The target is a bacterial PPC domain-containing protein.

Target sequence: MKYKKTNLGYVVRLFRGEEVISSLVEIAERENILSGFVVGLGAVTEVKLGYYELETKEYHSQMFNEDYEIGNLTGNFARVDGKTFLHAHITISDKDCKAFAGHLFSAKIYATGEFFIYTFDKKIERTLDDDVGLKLLDL

Starting minibinder sequence: MTFEELADKMREAGLFEKFQEAWNNLAFGGGNSKQFKEAKQDAKEALAAAGRNDLVKELEEFMDNYIASQ

Co-folded model of the target and the binder:
């Protein structure tokens, strides 16, 4: 990976074979990002997406093992018990322009990944919401 | 073992991505989530296949200690 600091955050390039979530979290840990927002473009493979079913409090997940375009990646950085957590969703498309979207568990960079991180100077925590069954932004 | 020490050992084993997935599911959905249990089991199996049963034990202890602290 390569990244450069800007006045508002970071510009990031991820290389082929790098995993999106762990790579972006690593940058956030190295740079002590308290909270932030990320958007991204590029291409991915080995994509694991999820859909959260509120009634069962379980994710339905699916693997996408072909090569896909990133239509968008949107995510936020916050803290869970003093650790950086990235909550991200992605839209991917195949060579026929069919799109798939969901909660991003993992994806490997295929051609390249280009991400912009916008940072805030405020610590934001996630805490368990018993009704939803997930650690949500605690505002 | 601390999160950072375990994470570094998982990187050395080439299995940090599996550790990160298990941690994310634990951190986001809790210790009873199916996604956490599956990701933890996948990480344990990969560590065992890599001859790192020492790290299987450390992973289990770390995750159990985190769950107990919640």
């Amino acid at each position: 990976m390569k990244y450069k600091k800007t006045n508002l955050g970071y510009v990031v390039r991820l290389f082929r074979g790098e995993e999106v979530i762990s790579s972006l979290v690593e940058i956030a840990e190295r740079e002590n990002i308290l909270s932030g927002f990320v958007v991204g473009l590029g291409a991915v493979t080995e994509v694991k997406l999820g859909y959260y079913e509120l009634e069962t409090k379980e994710y339905h997940s699916q693997m996408f093992n072909e090569d896909y375009e990133i239509g968008n990646l949107t995510g936020n950085f916050a803290r869970v018990d003093g650790k950086t957590f990235l909550h991200a969703h992605i839209t991917i498309s195949d060579k026929d322009c069919k799109a798939f979207a969901g909660h991003l568990f993992s994806a490997k960079i295929y051609a390249t990944g280009e991400f912009f991180i916008y940072t805030f100077d405020k610590k934001i925590e996630r805490t368990l919401d018993d009704d939803v069954g997930l650690k949500l932004l605690d505002l | 073992m601390t999160f950072e020490e375990l994470a570094d050992k998982m990187r050395e084993a080439g299995l940090f991505e599996k550790f990160q997935e298990a941690w994310n599911n634990l951190a986001f959905g809790g210790g009873n989530s199916k996604q956490f249990k599956e990701a933890k089991q996948d990480a344990k199996e990969a560590l065992a296949a890599a001859g790192r049963n020492d790290l299987v034990k450390e992973l289990e202890e770390f995750m159990d200690n985190y769950i107990a602290s919640q």

All structures and outcomes here are computed rather than measured, with each effect derived by comparing predicted interfaces.

## Variant 1: F28D

With F28D, in the binder's second helix, the modelled interaction gets much weaker. The phenylalanine lies against target Y59, F85, H87, H103, L134 and K135, and its backbone hydrogen-bonds to that of K135. The aspartate variant cannot be placed reliably, so its contacts are unknown, but a short, charged side chain is probably a poor match for these largely aromatic and aliphatic neighbors. The starting design remains the parent sequence.

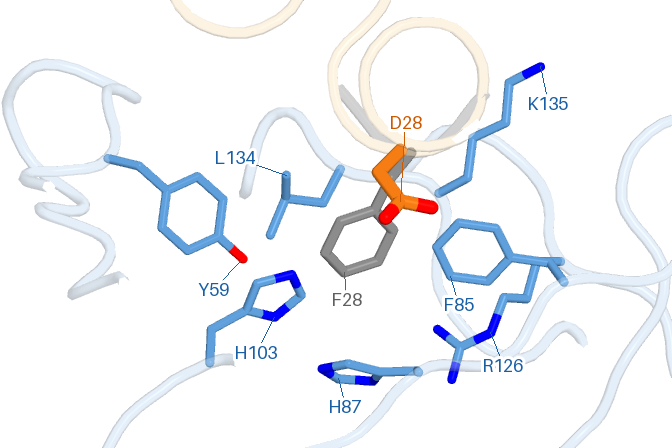
F28D laid onto the parent's pose, with the old side chain in gray, the new one in orange and target residues, including Y59, F85, H87 and H103, in blue. Each close-up shows one of several predicted models, with close polar atoms joined by dashes; the text counts only contacts that most of the models share.

## Variant 2: Q35E

Q35E, in the binder's third helix, leaves the modelled interaction about the same. Glutamate keeps the packing against target Y59 and F105 but, lacking an amide donor, loses the hydrogen bond to the Y59 backbone. That bond therefore seems to contribute little. The substitution is not kept.

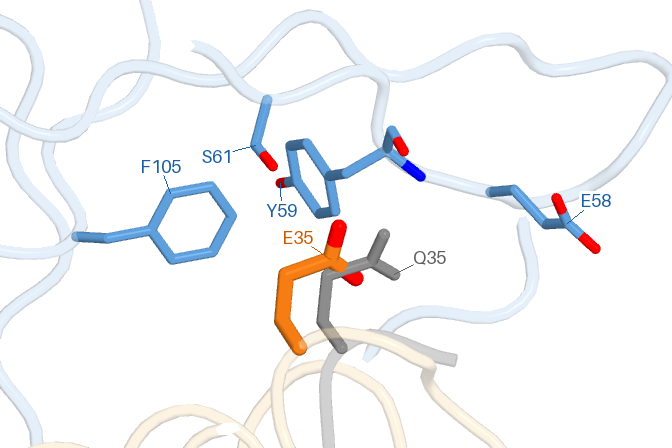
Q35E beside target E58, Y59, S61 and F105.

## Variant 3: F28V

F28V underperforms in silico, and its position on the target is uncertain. Valine is hydrophobic, but it is small and branches next to the backbone. It probably cannot span target Y59, F85, H87 and H103 as the ring does, which suggests that nonpolar character alone is insufficient. The binder retains F28.

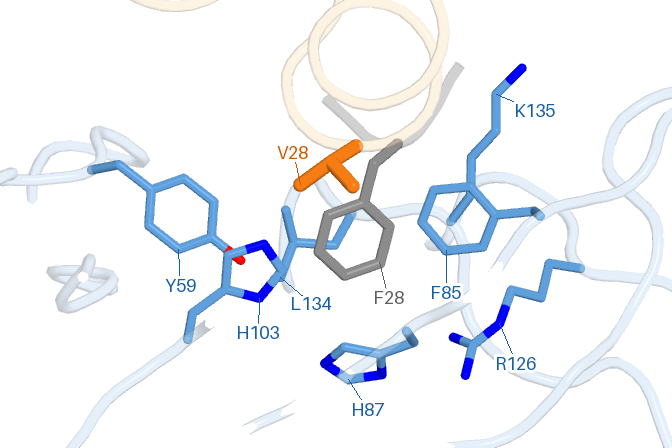
F28V among target Y59, F85, H87, H103, L134 and K135.

## Variant 4: A27L

The calculation is essentially indifferent to A27L, in the binder's second helix. Alanine touches target V80, and leucine extends to F85 as well, while binder F3 loses its contact with target K83. The gain and loss may offset each other, or the added packing may simply matter little. The parent sequence is unchanged.

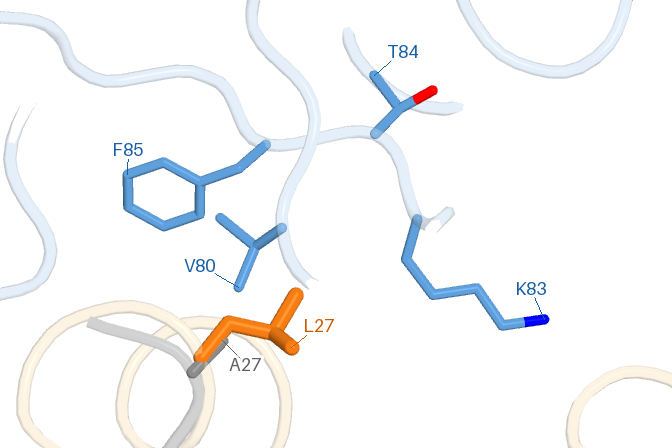
A27L next to target V80, K83, T84 and F85.

## Variant 5: K34N

K34N, in the binder's third helix, performs on a par with the parent sequence in silico. Lysine and asparagine both only graze target E58, consistent with a peripheral position. Neighboring binder Q35 gains hydrogen bonds to target K48 and S61, with no evident benefit. K34 stays in the binder.

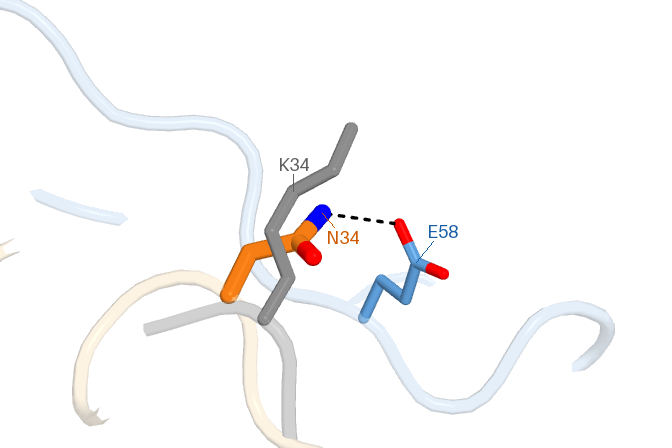
K34N near target E58.

## Variant 6: Q35L

Q35L is disfavored by the calculation. The parent's glutamine rests against target Y59 and F105, whereas the leucine variant has no dependable placement from which to read contacts. Leucine branches closer to the backbone than glutamine or glutamate, so its shape may fit this surface less well. It is not carried forward.

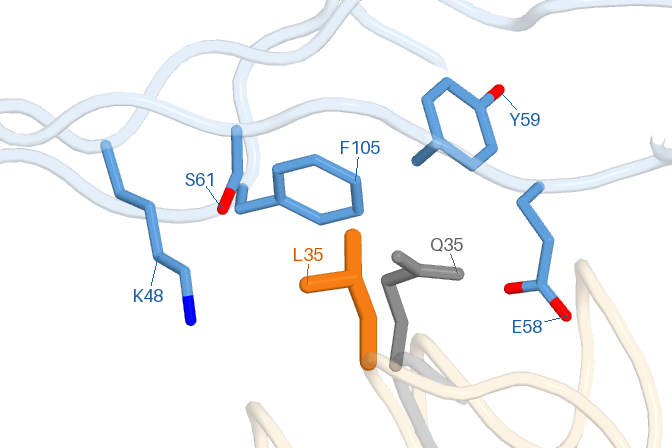
Q35L with target K48, E58, Y59, S61 and F105.

## Variant 7: A27M

With A27M, the modelled interaction hardly changes. Like leucine, methionine adds target F85 to the existing V80 contact, but here binder N24 loses its own contact with F85. Binder position 27 appears to accept larger nonpolar side chains without profiting from them, and alanine is retained.

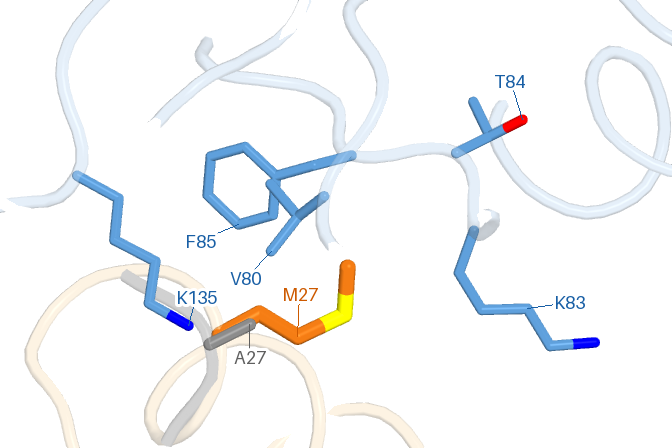
A27M alongside target V80, K83, T84, F85 and K135.

## Variant 8: Q20I

Q20I, in the binder's second helix, outperforms the parent sequence in silico. Glutamine contacts S22 on a target helix, and isoleucine keeps that contact while adding V25, about one turn along. Binder F16 also gains packing against target E26. A nonpolar side chain plausibly suits the valine better than an amide does and helps the two helices settle together. Q20I enters the parent sequence.

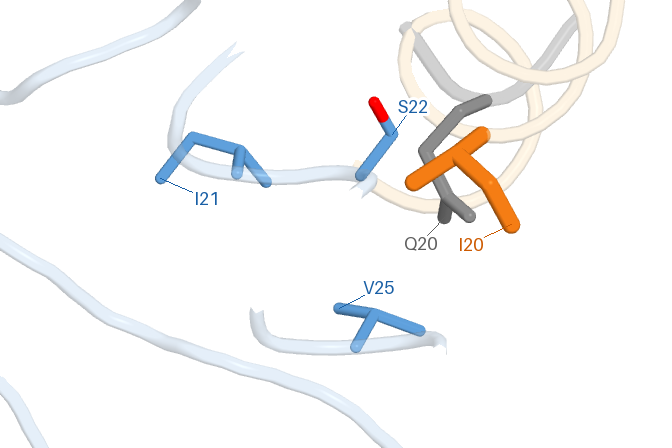
Q20I facing target I21, S22 and V25.

## Variant 9: F3Y

F3Y, in the binder's first helix, makes the modelled interaction much stronger. Phenylalanine lies against target K83. Tyrosine preserves this contact and also packs against target E29 and hydrogen-bonds to it. Because the side chains differ only by a hydroxyl, a good donor to a carboxylate, the link to E29 is the likely source of the gain. F3Y is carried forward with Q20I.

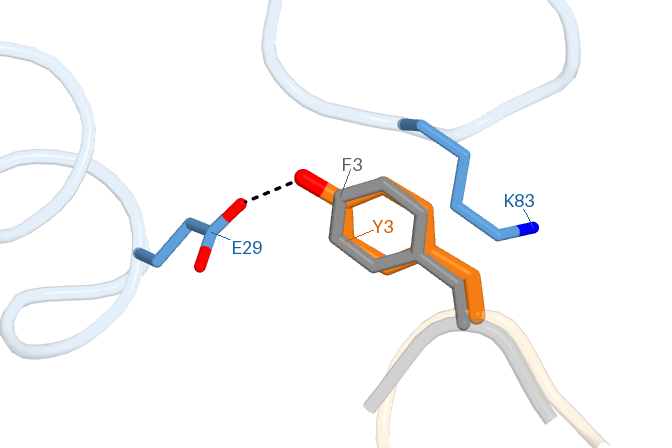
F3Y with target E29 and K83.

## Variant 10: Y3E

The calculation strongly disfavors Y3E. Glutamate still touches target K83, but both the hydrogen bond and the packing with target E29 disappear. It lacks the ring and the donor group, and its negative charge may repel E29. Any attraction to the nearby lysine seems unable to compensate. The binder keeps Y3.

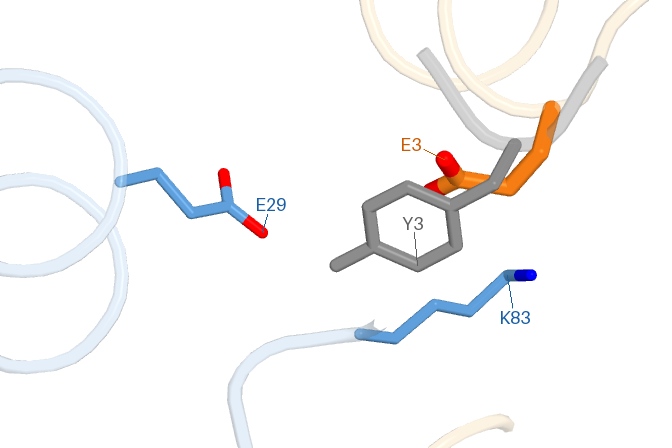
Y3E near target E29 and K83.

## Variant 11: F28S

The modelled interaction gets weaker with F28S. Serine preserves the backbone hydrogen bond to target K135, but of the ring's packing partners only target F85 remains. Since the backbone bond survives, the loss points to the broad surface of the aromatic side chain as the important feature. The substitution is dropped.

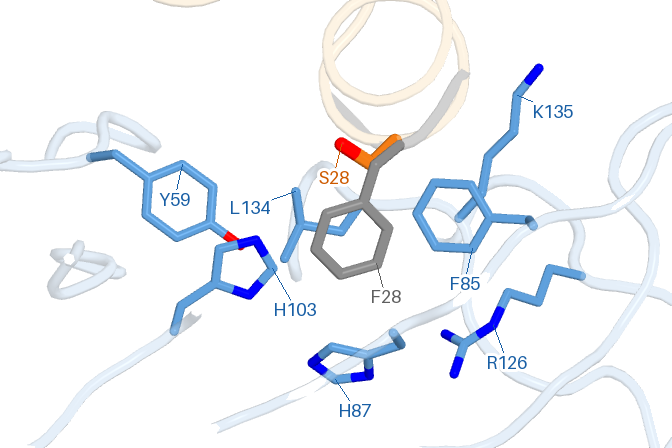
F28S amid target Y59, F85, H87, H103, L134 and K135.

## Variant 12: Q35G

Q35G underperforms the parent sequence in silico. Glycine makes no persistent contact with the target, giving up the packing against Y59 and F105 along with the hydrogen bond to the Y59 backbone. A new backbone hydrogen bond between binder K34 and target E58 does not make up the difference. Lost packing is a likely cause, and glycine may also loosen the helix. Binder Q35 is retained.

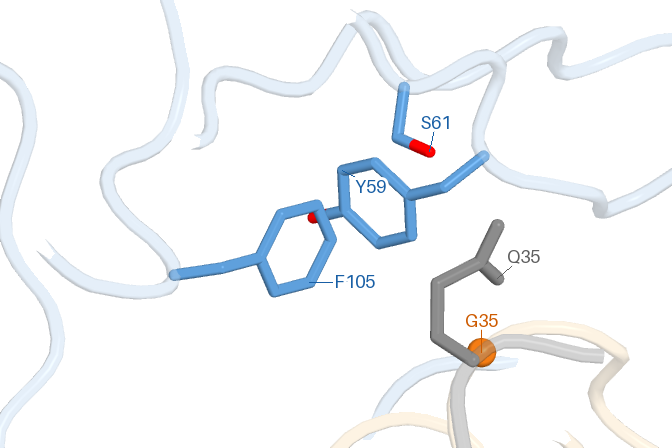
Q35G opposite target Y59, S61 and F105.

## Variant 13: G29I

G29I, in the binder's second helix, is favored by the calculation. Glycine only brushes target G133 and L134, whereas isoleucine packs against Y59, F105 and L134. The new side chain appears to extend the hydrophobic patch around binder F28, covering surface that glycine cannot reach. G29I joins F3Y and Q20I in the parent sequence.

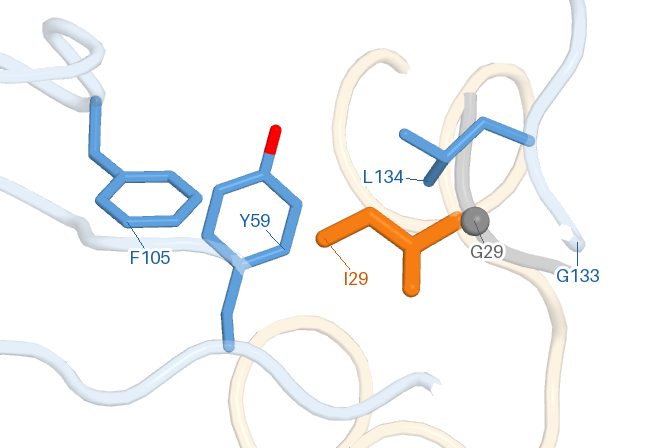
G29I with target Y59, F105, G133 and L134.

## Variant 14: N24Q

N24Q, also in the second helix, strengthens the modelled interaction. Asparagine contacts target F85, and glutamine keeps that contact, adds target I21 and hydrogen-bonds to the backbone of target L86. The extra methylene probably brings the amide within reach of that strand. A salt bridge between binder E4 and target K83, seen in the starting design, also returns and may contribute. N24Q is carried forward.

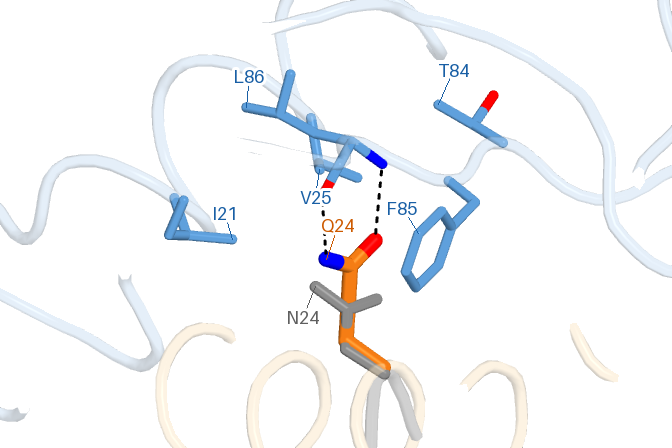
N24Q beside target I21, V25, T84, F85 and L86.

## Variant 15: Q35M

Q35M is neither favored nor disfavored by the calculation. In the current parent sequence, glutamine hydrogen-bonds to target S61 and the Y59 backbone and rests against F105. Methionine makes neither bond but packs against all three residues. A flexible side chain of similar reach thus seems able to stand in for the amide. The substitution is not adopted.

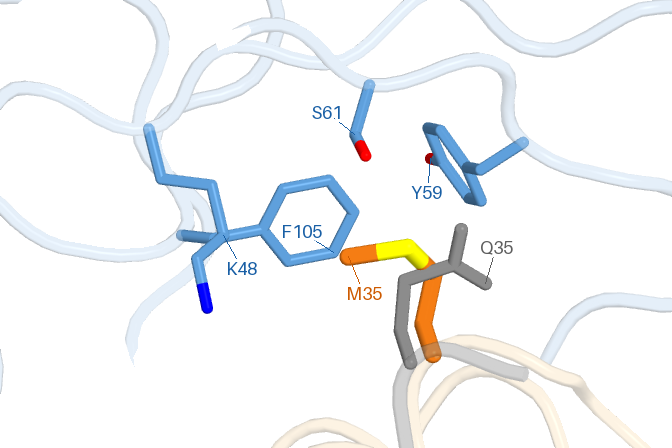
Q35M next to target K48, Y59, S61 and F105.

## Variant 16: Q35E

Q35E, now made in the updated parent sequence, again leaves the modelled interaction about level. Glutamate loses the hydrogen bonds to target Y59 and S61 and keeps only the packing against F105. This supports the inference that reach and shape matter more here than hydrogen bonding. Glutamine stays.

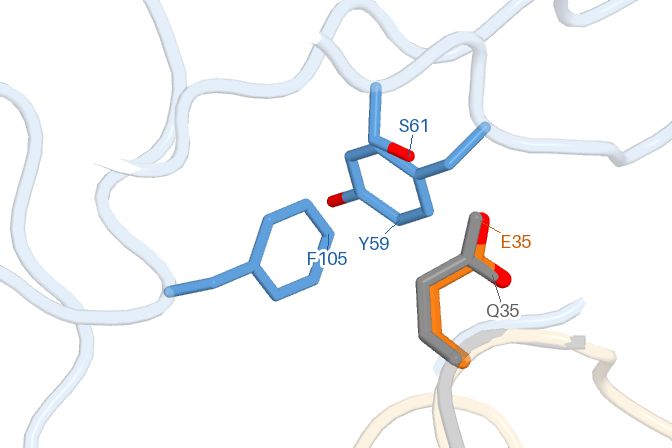
Q35E alongside target Y59, S61 and F105.

## The best design and what the predictions favor

The best design carries F3Y, Q20I, N24Q and G29I. It far outperforms the starting design in silico, and its interface is predicted with confidence.

Final sequence: MTYEELADKMREAGLFEKFIEAWQNLAFIGGNSKQFKEAKQDAKEALAAAGRNDLVKELEEFMDNYIASQ

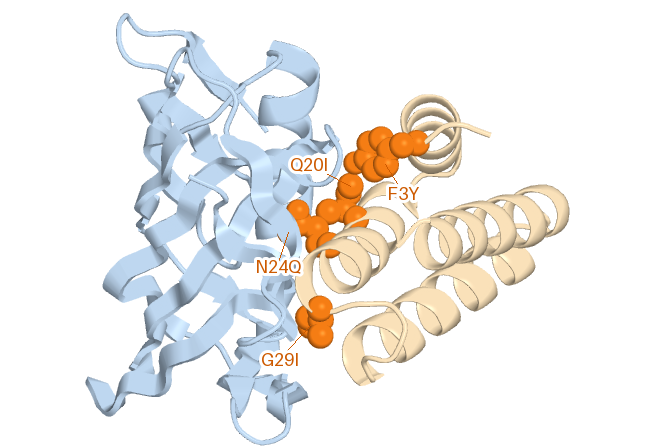
The whole final complex, with the target in pale blue, the binder in pale orange and the F3Y, Q20I, N24Q and G29I side chains as orange spheres.

The predictions favor an interface built around the binder's second helix. Position 28 calls for a large aromatic side chain against target Y59, F85, H87, H103 and L134, as phenylalanine is preferred to every replacement tried. Isoleucine suits binder position 29, against target Y59, F105 and L134, and position 20, against target S22 and V25. Binder position 24 benefits from an amide long enough to reach the backbone of target L86.

On the flanking helices, the predictions favor tyrosine at binder position 3, where it lies against target K83 and hydrogen-bonds to E29. In the final model, these two target residues also form salt bridges with binder E4 and R11, respectively, although no variant tests those pairs. Binder position 35 appears to need a long, flexible side chain that reaches target F105, with glutamine, glutamate and methionine serving about equally.

Larger nonpolar residues at binder position 27 and asparagine at 34 bring no predicted gain. The choices the calculation disfavors are leucine or glycine at 35, glutamate at 3, and small side chains at 28, especially aspartate.